The target is GDP-mannose pyrophosphatase, or possibly one domain of it. The site comprises one face of a helix, a short stretch of strand and the neighbouring loops, with hydrophobic side chains bordered by acidic ones.

Target sequence: MNANTKAPVVTTLLSTRFFDVIDVNDGTRPEGQGYKIIREPRPVNGVVVVPVLPDGRLVLASLMRRAIGQMSIEFPRGKIDDDETPAEAAVRELLEETGMVALQTIEIGKLHSNTSLLSSAVSVCIVEVSGDVSGETDGEVDKIMIKTRQDVQHMILRGEITDGHTLSALTLLSCHEDT

The starting design is a 77-residue helical minibinder: NNLGKVSPEQLKAIFGFIAYLYNLIAAQGDEEKQRQFIAAAKEKLIRFFLSDDPEEQMTLFELLKELFEAYRKIKHQ

Binder helix 1 lies against target Val91, Val101 and the strand from Leu103 to Thr105. Helix 3 follows the target helix from Glu88 to Leu95 and reaches the loop around Glu136. Nothing here is measured: structures and binding effects alike are computational predictions. Each design is made from, and compared with, the best so far, called the reference.

## Design 1: Tyr20→Gln/Tyr71→Met

Binder Tyr20 covers target Val91 and Ala102 through Gln104 and hydrogen-bonds to Thr105, while binder Tyr71 bonds to target Glu88. Here the mutations sharply lower predicted binding. The binder can no longer be placed reliably, suggesting that one or both tyrosines help seat it.

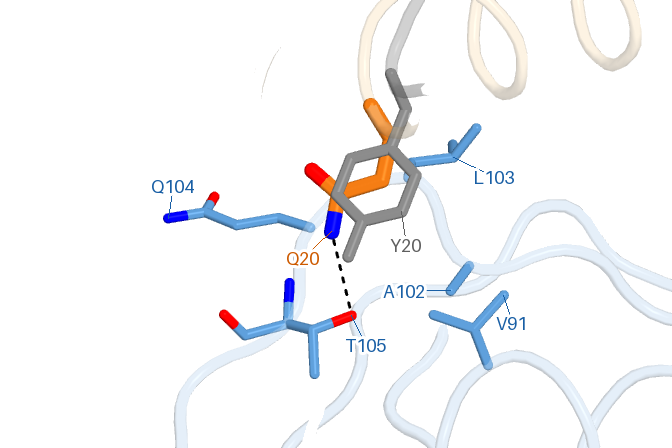
Tyr20→Gln, with the old side chain in gray, the new one in orange, and target Val91 and Ala102 through Thr105 in blue. Throughout, dashed lines are the polar contacts of just the one model drawn; the text counts only contacts that most of the models share.

## Design 2: Phe61→Leu/His76→Arg

Binder Phe61 sits between target Leu95 and the Glu136 loop, and His76 hydrogen-bonds to target Glu88. Introduced into this binder, the pair is a setback for predicted binding. Leucine loses target Glu96, Gly99 and Ser134, and arginine leaves Glu88 for Asp83. Either thinner packing or the missing bond could be responsible.

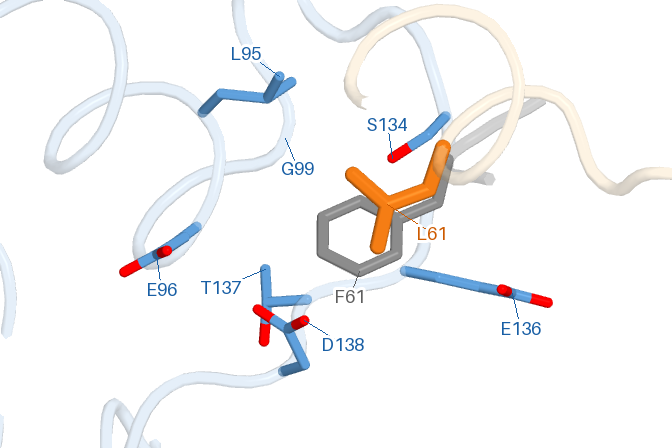
Phe61→Leu beside target Leu95, Glu96, Gly99 and the Glu136 loop.

## Design 3: Tyr71→Asn/Arg72→Thr

Binder Tyr71 bonds to target Glu88, and Arg72 forms salt bridges with target Asp81 and Glu84. When both are shortened, contact with the target is expected to weaken greatly. No dependable binding mode emerges, perhaps because small polar side chains cannot reach those acids.

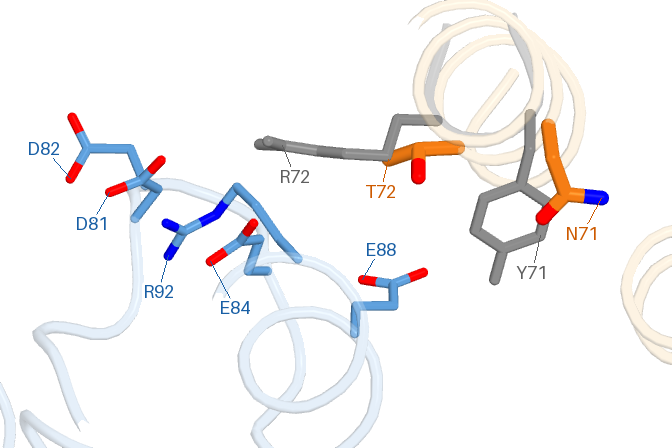
Tyr71→Asn/Arg72→Thr near target Asp81, Glu84, Glu88 and Arg92.

## Design 4: Phe61→His/Arg72→Met

Binder Phe61 meets the target's Glu136 loop through packing alone, and Arg72, despite its salt bridges, lies near the positive charge of target Arg92. Here the mutations raise predicted binding substantially, and this becomes the reference.

Histidine stays against target Leu95 and adds hydrogen bonds to Ser134, Asp138 and the Glu136 backbone. Methionine rests along target Glu84 and Glu88. A polar ring probably suits the loop, and a neutral chain may relieve repulsion, but their contributions cannot be separated.

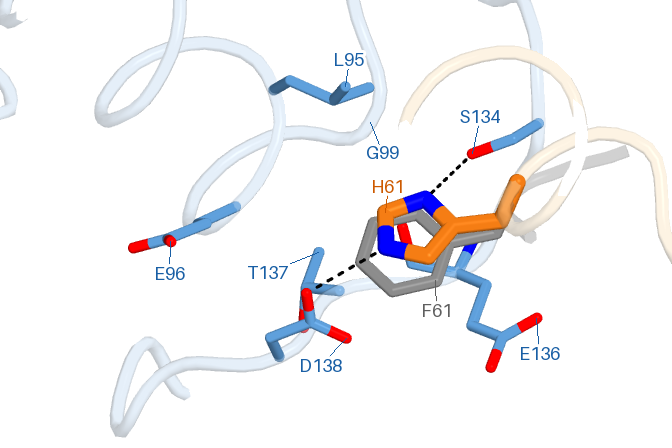
Phe61→His among target Leu95, Ser134, Glu136 and Asp138.

## Design 5: Phe68→Arg/Met72→Trp

Binder Phe68 lies across target Glu88, Val91 and Arg92, with Met72 alongside on target Glu84 and Glu88. These mutations are a major setback for modelled binding, and the binder's position becomes uncertain. Arginine may be repelled by target Arg92, and tryptophan may be too bulky.

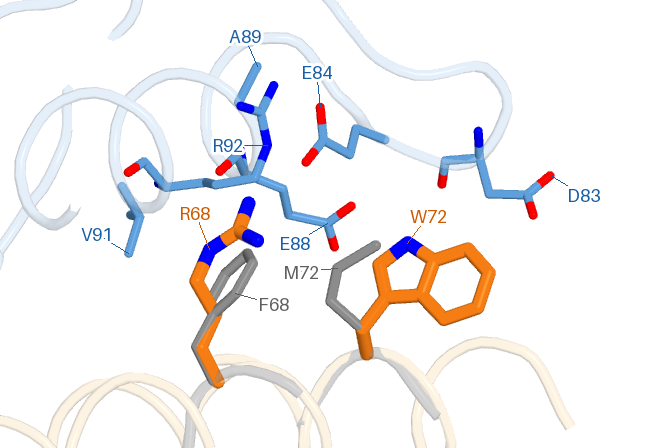
Phe68→Arg/Met72→Trp laid onto the reference pose, near target Glu84, Glu88, Val91 and Arg92.

## Design 6: Ala13→Lys/Tyr20→Ile

Binder Ala13 grazes target Val101 and Ser130, while Tyr20 spans the target strand. With both replaced, the predicted interaction weakens markedly. Lysine gains a bond to the target's Gly99 backbone, but isoleucine keeps only Leu103, and binder His76 shifts its packing from target Glu88 to Asp83. Losing tyrosine's broad footprint plausibly outweighs the new bond.

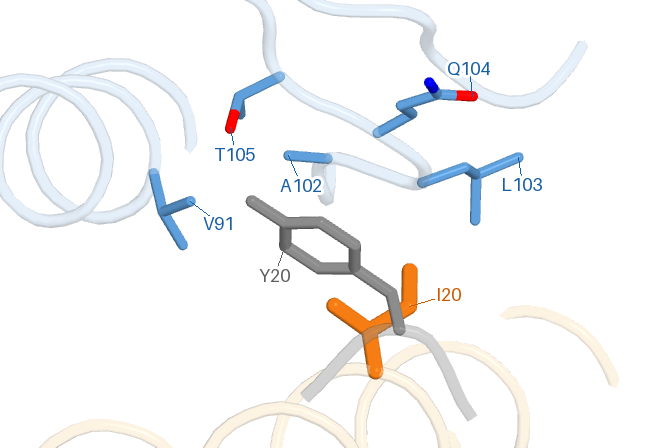
Tyr20→Ile facing target Val91 and Ala102 through Thr105.

## Design 7: Lys65→Glu/Lys75→Leu

Binder Lys65 and Lys75 form salt bridges with target Asp138 and Glu88, respectively. Here the mutations lower computed binding steeply. Both bridges vanish, leaving only glancing contacts. This acidic surface seems to favor positive charge at one or both positions.

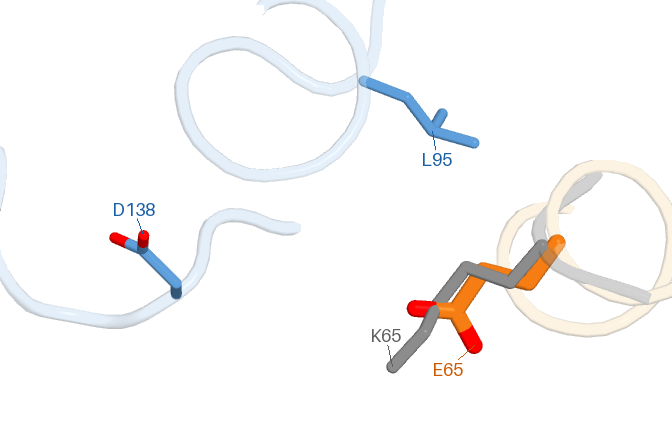
Lys65→Glu beside target Leu95 and Asp138.

## Design 8: Leu24→Gln/Glu31→Pro

Neither Leu24 in binder helix 1 nor Glu31 in helix 2 touches the target consistently. Together the mutations are an improvement for predicted binding, and both are carried forward. The new residues also stay off the interface, though binder Tyr20 now nestles against target Thr105 as well as bonding to it. A subtle adjustment of the helices is possible, but the contacts explain little.

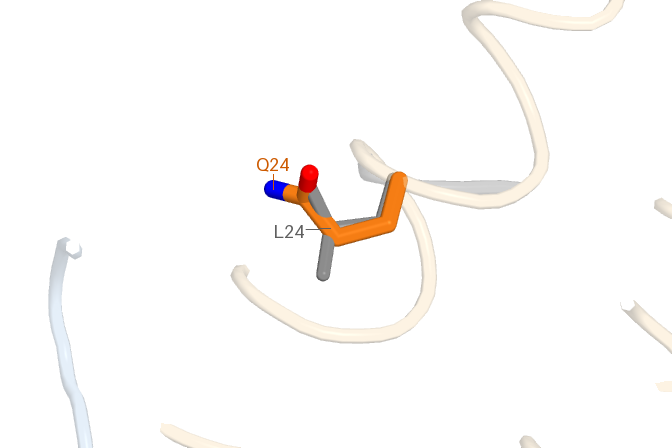
Leu24→Gln, with no target residue close enough to draw.

## Design 9: Lys42→Glu/Ser51→Asp

Lys42 in binder helix 2 and Ser51 in a binder loop make no lasting target contact. When these mutations are applied, binding is predicted to strengthen, and the design becomes the reference. Neither new acid engages the target, so direct contacts do not explain the gain.

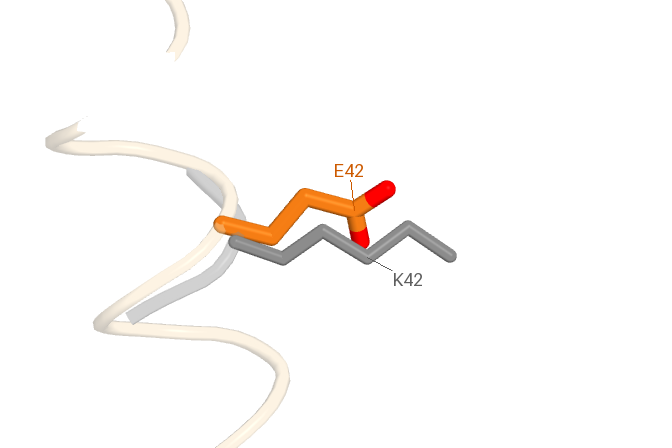
Lys42→Glu, with no target residue near enough to show.

## Design 10: Thr59→Val/Phe68→Glu

Binder Thr59 only brushes target Glu136, whereas Phe68 covers the target helix around Val91. The pair is a severe setback for predicted binding and yields no reliable complex. The likelier cause is trading an aromatic ring for a negative charge beside target Glu88, though valine may contribute.

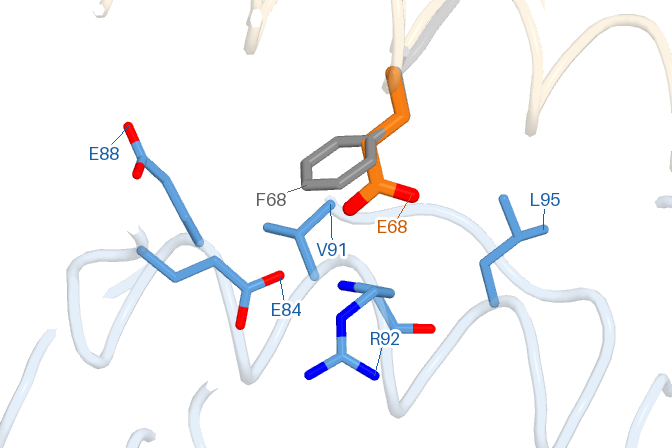
Phe68→Glu laid onto the reference pose, near target Glu88, Val91 and Arg92.

## Design 11: Tyr20→Leu/Phe68→Val

Binder Tyr20 on the target strand and Phe68 on the target helix both touch its Val91. Here the smaller side chains greatly lower predicted binding, and the docking becomes uncertain. Hydrophobicity alone is apparently insufficient at one or both positions, where a ring's reach and flat face may matter.

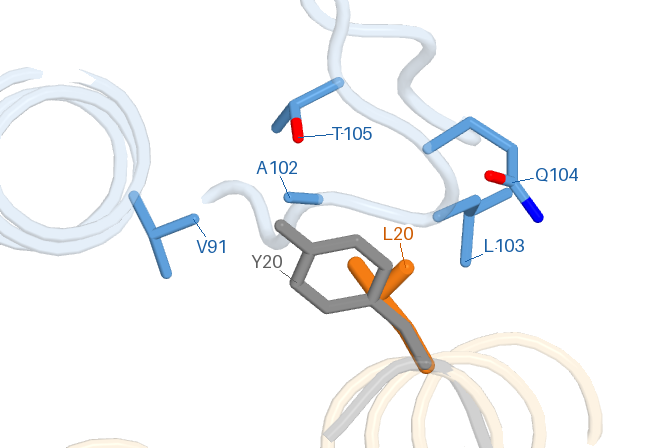
Tyr20→Leu laid onto the reference pose, facing target Val91 and Ala102 through Thr105.

## Design 12: Tyr20→Ser/His61→Glu

Binder Tyr20 hydrogen-bonds to target Thr105, and His61 to target Ser134 and Asp138. When both are changed, the modelled interaction weakens drastically. Serine holds only target Leu103, bonding to its backbone, and glutamate scarcely reaches Ser134. Lost packing and repulsion from the acidic loop are both plausible causes.

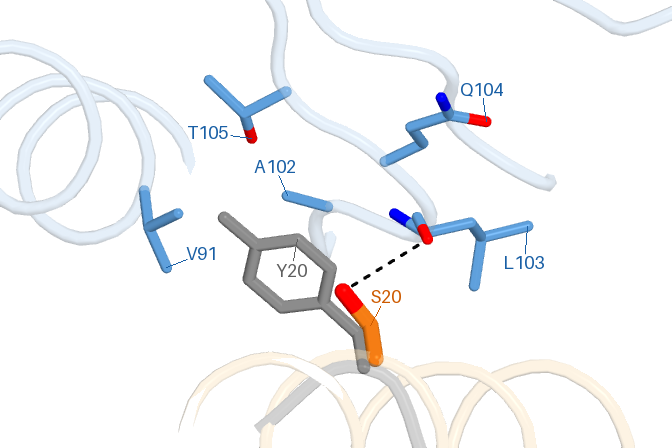
Tyr20→Ser beside target Val91, Leu103 and Thr105.

## Design 13: Lys65→His/Phe68→Asp

Binder Lys65 leans on target Leu95 and pairs with Asp138, while binder Phe68 covers target Glu88, Val91 and Arg92. Here predicted binding falls a long way, with no trustworthy placement of the binder. Histidine probably cannot sustain the salt bridge, and aspartate would bring an acid close to target Glu88.

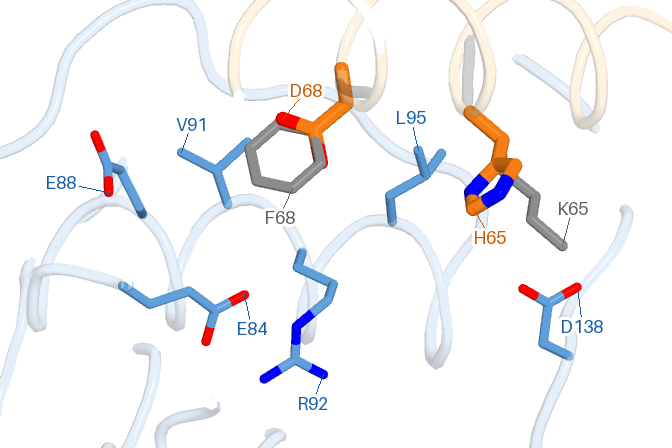
Lys65→His/Phe68→Asp laid onto the reference pose, near target Glu88, Val91, Leu95 and Asp138.

## Design 14: Ala13→Tyr/Met72→Tyr

In the reference, binder Ala13 touches target Val133, and Met72 lies along target Glu84 and Glu88. The tyrosines are a large setback for computed binding. Tyr13 adds target Leu103 and Ser130, while Tyr72 bonds to the target's Asp83 backbone but loses Glu88. Despite the new contacts, either ring may be too large for a comfortable fit.

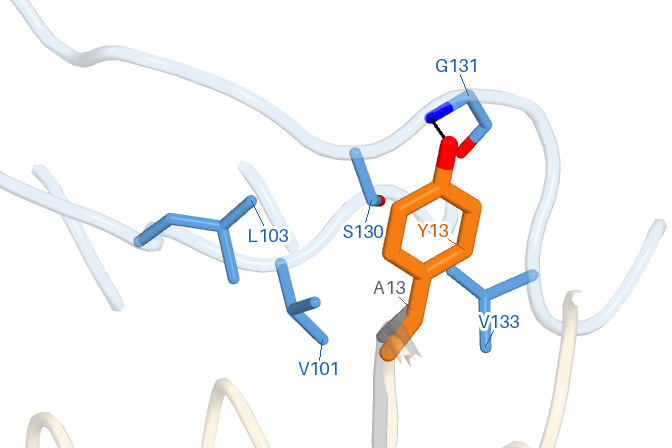
Ala13→Tyr among target Val101, Leu103, Ser130 and Val133.

## Design 15: Gln10→Arg/Gly16→Ser

Binder Gln10 hydrogen-bonds to the backbone of target Val133, and Gly16 skims target Leu103. With these mutations, binding is expected to weaken considerably. Arginine and serine make the same contacts as their predecessors, leaving the loss unexplained.

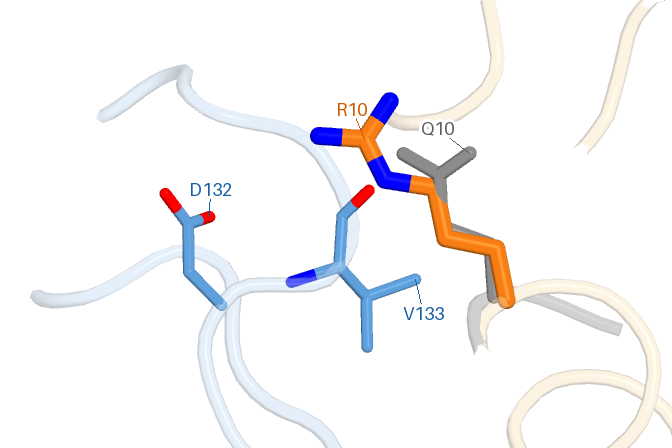
Gln10→Arg beside target Asp132 and Val133.

## Design 16: His61→Phe/Phe68→Tyr

Binder His61 bonds to target Ser134 and Asp138, and Phe68 rests on the target helix. Here the pair lowers predicted binding. Tyrosine preserves the ring's packing and adds bonds to target Glu84 and the Glu88 backbone, while phenylalanine forfeits the loop's hydrogen bonds. That points toward position 61, although tyrosine's own effect is unknown.

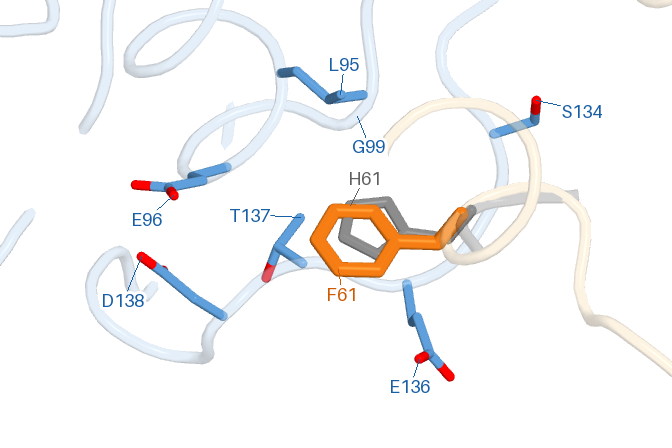
His61→Phe near target Leu95, Ser134, Glu136 and Asp138.

## Design 17: His61→Leu/His76→Tyr

Binder His61 bonds into the target's Glu136 loop, and His76 to target Glu88. Introduced together, the mutations are a heavy setback for predicted binding. Tyrosine retains the Glu88 interactions, but leucine keeps only target Leu95 and Glu136. The missing loop bonds again offer the simplest explanation.

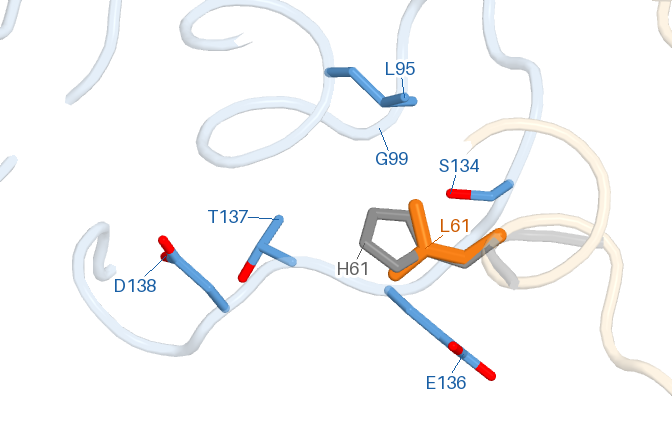
His61→Leu among target Leu95, Ser134, Glu136 and Asp138.

## Design 18: His61→Phe/Met72→Arg

This restores the starting residues where binder His61 bonds to target Ser134 and Asp138, and binder Met72 meets target Glu84 and Glu88. When it is applied, predicted binding weakens greatly. A salt bridge to target Glu84 returns, as does a bond from binder Thr59 to target Glu136. These apparently cannot offset losing histidine's bonds while putting positive charge back beside target Arg92.

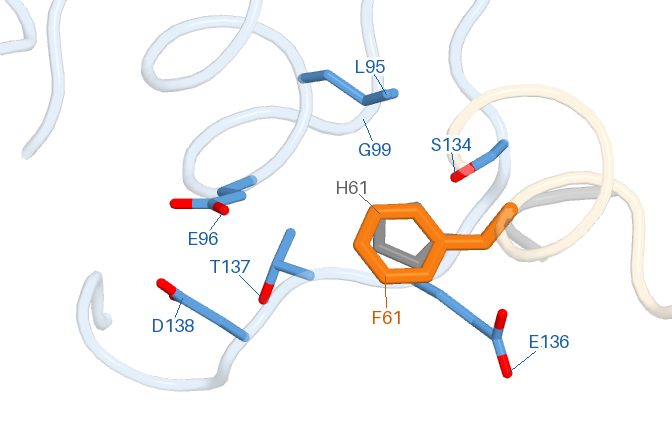
His61→Phe beside target Leu95, Glu96 and the Glu136 loop.

## What this target wants

The best overall is design 9, carrying Leu24→Gln/Glu31→Pro/Lys42→Glu/Ser51→Asp/Phe61→His/Arg72→Met. It is predicted to bind far better than the start, with a confidently modelled interface.

Final sequence: NNLGKVSPEQLKAIFGFIAYLYNQIAAQGDPEKQRQFIAAAEEKLIRFFLDDDPEEQMTLHELLKELFEAYMKIKHQ

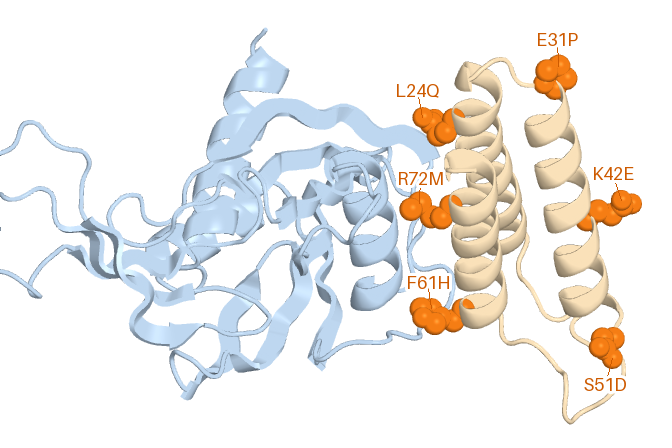
The final complex, with the target in pale blue, the binder in pale orange and side chains that differ from the start as orange spheres.

The predictions favor aromatic rings at binder positions 20 and 68: tyrosine spanning the target strand to Thr105, and phenylalanine across the target helix. Binder Phe17, Leu60 and Leu64, never varied, complete the hydrophobic cover of target Val91, Leu95, Val101 and Val133.

Around that core, they favor binder His61 bonding into the acidic loop, Lys65 paired with target Asp138, and flexible, neutral Met72 beside target Glu84. Binder Tyr71, Lys75 and His76 supply hydrogen bonds and positive charge to target Glu88, while binder Gln10 and a small Ala13 meet target Val133. Changes away from the interface can help too.

Because every mutation comes paired, these individual preferences remain inferences. The predictions argue against shrinking or charging the binder's rings at 20 and 68, placing acids at 61 or 65, using a purely hydrophobic residue at 61, adding bulk at 13, and putting arginine or a large ring at 72.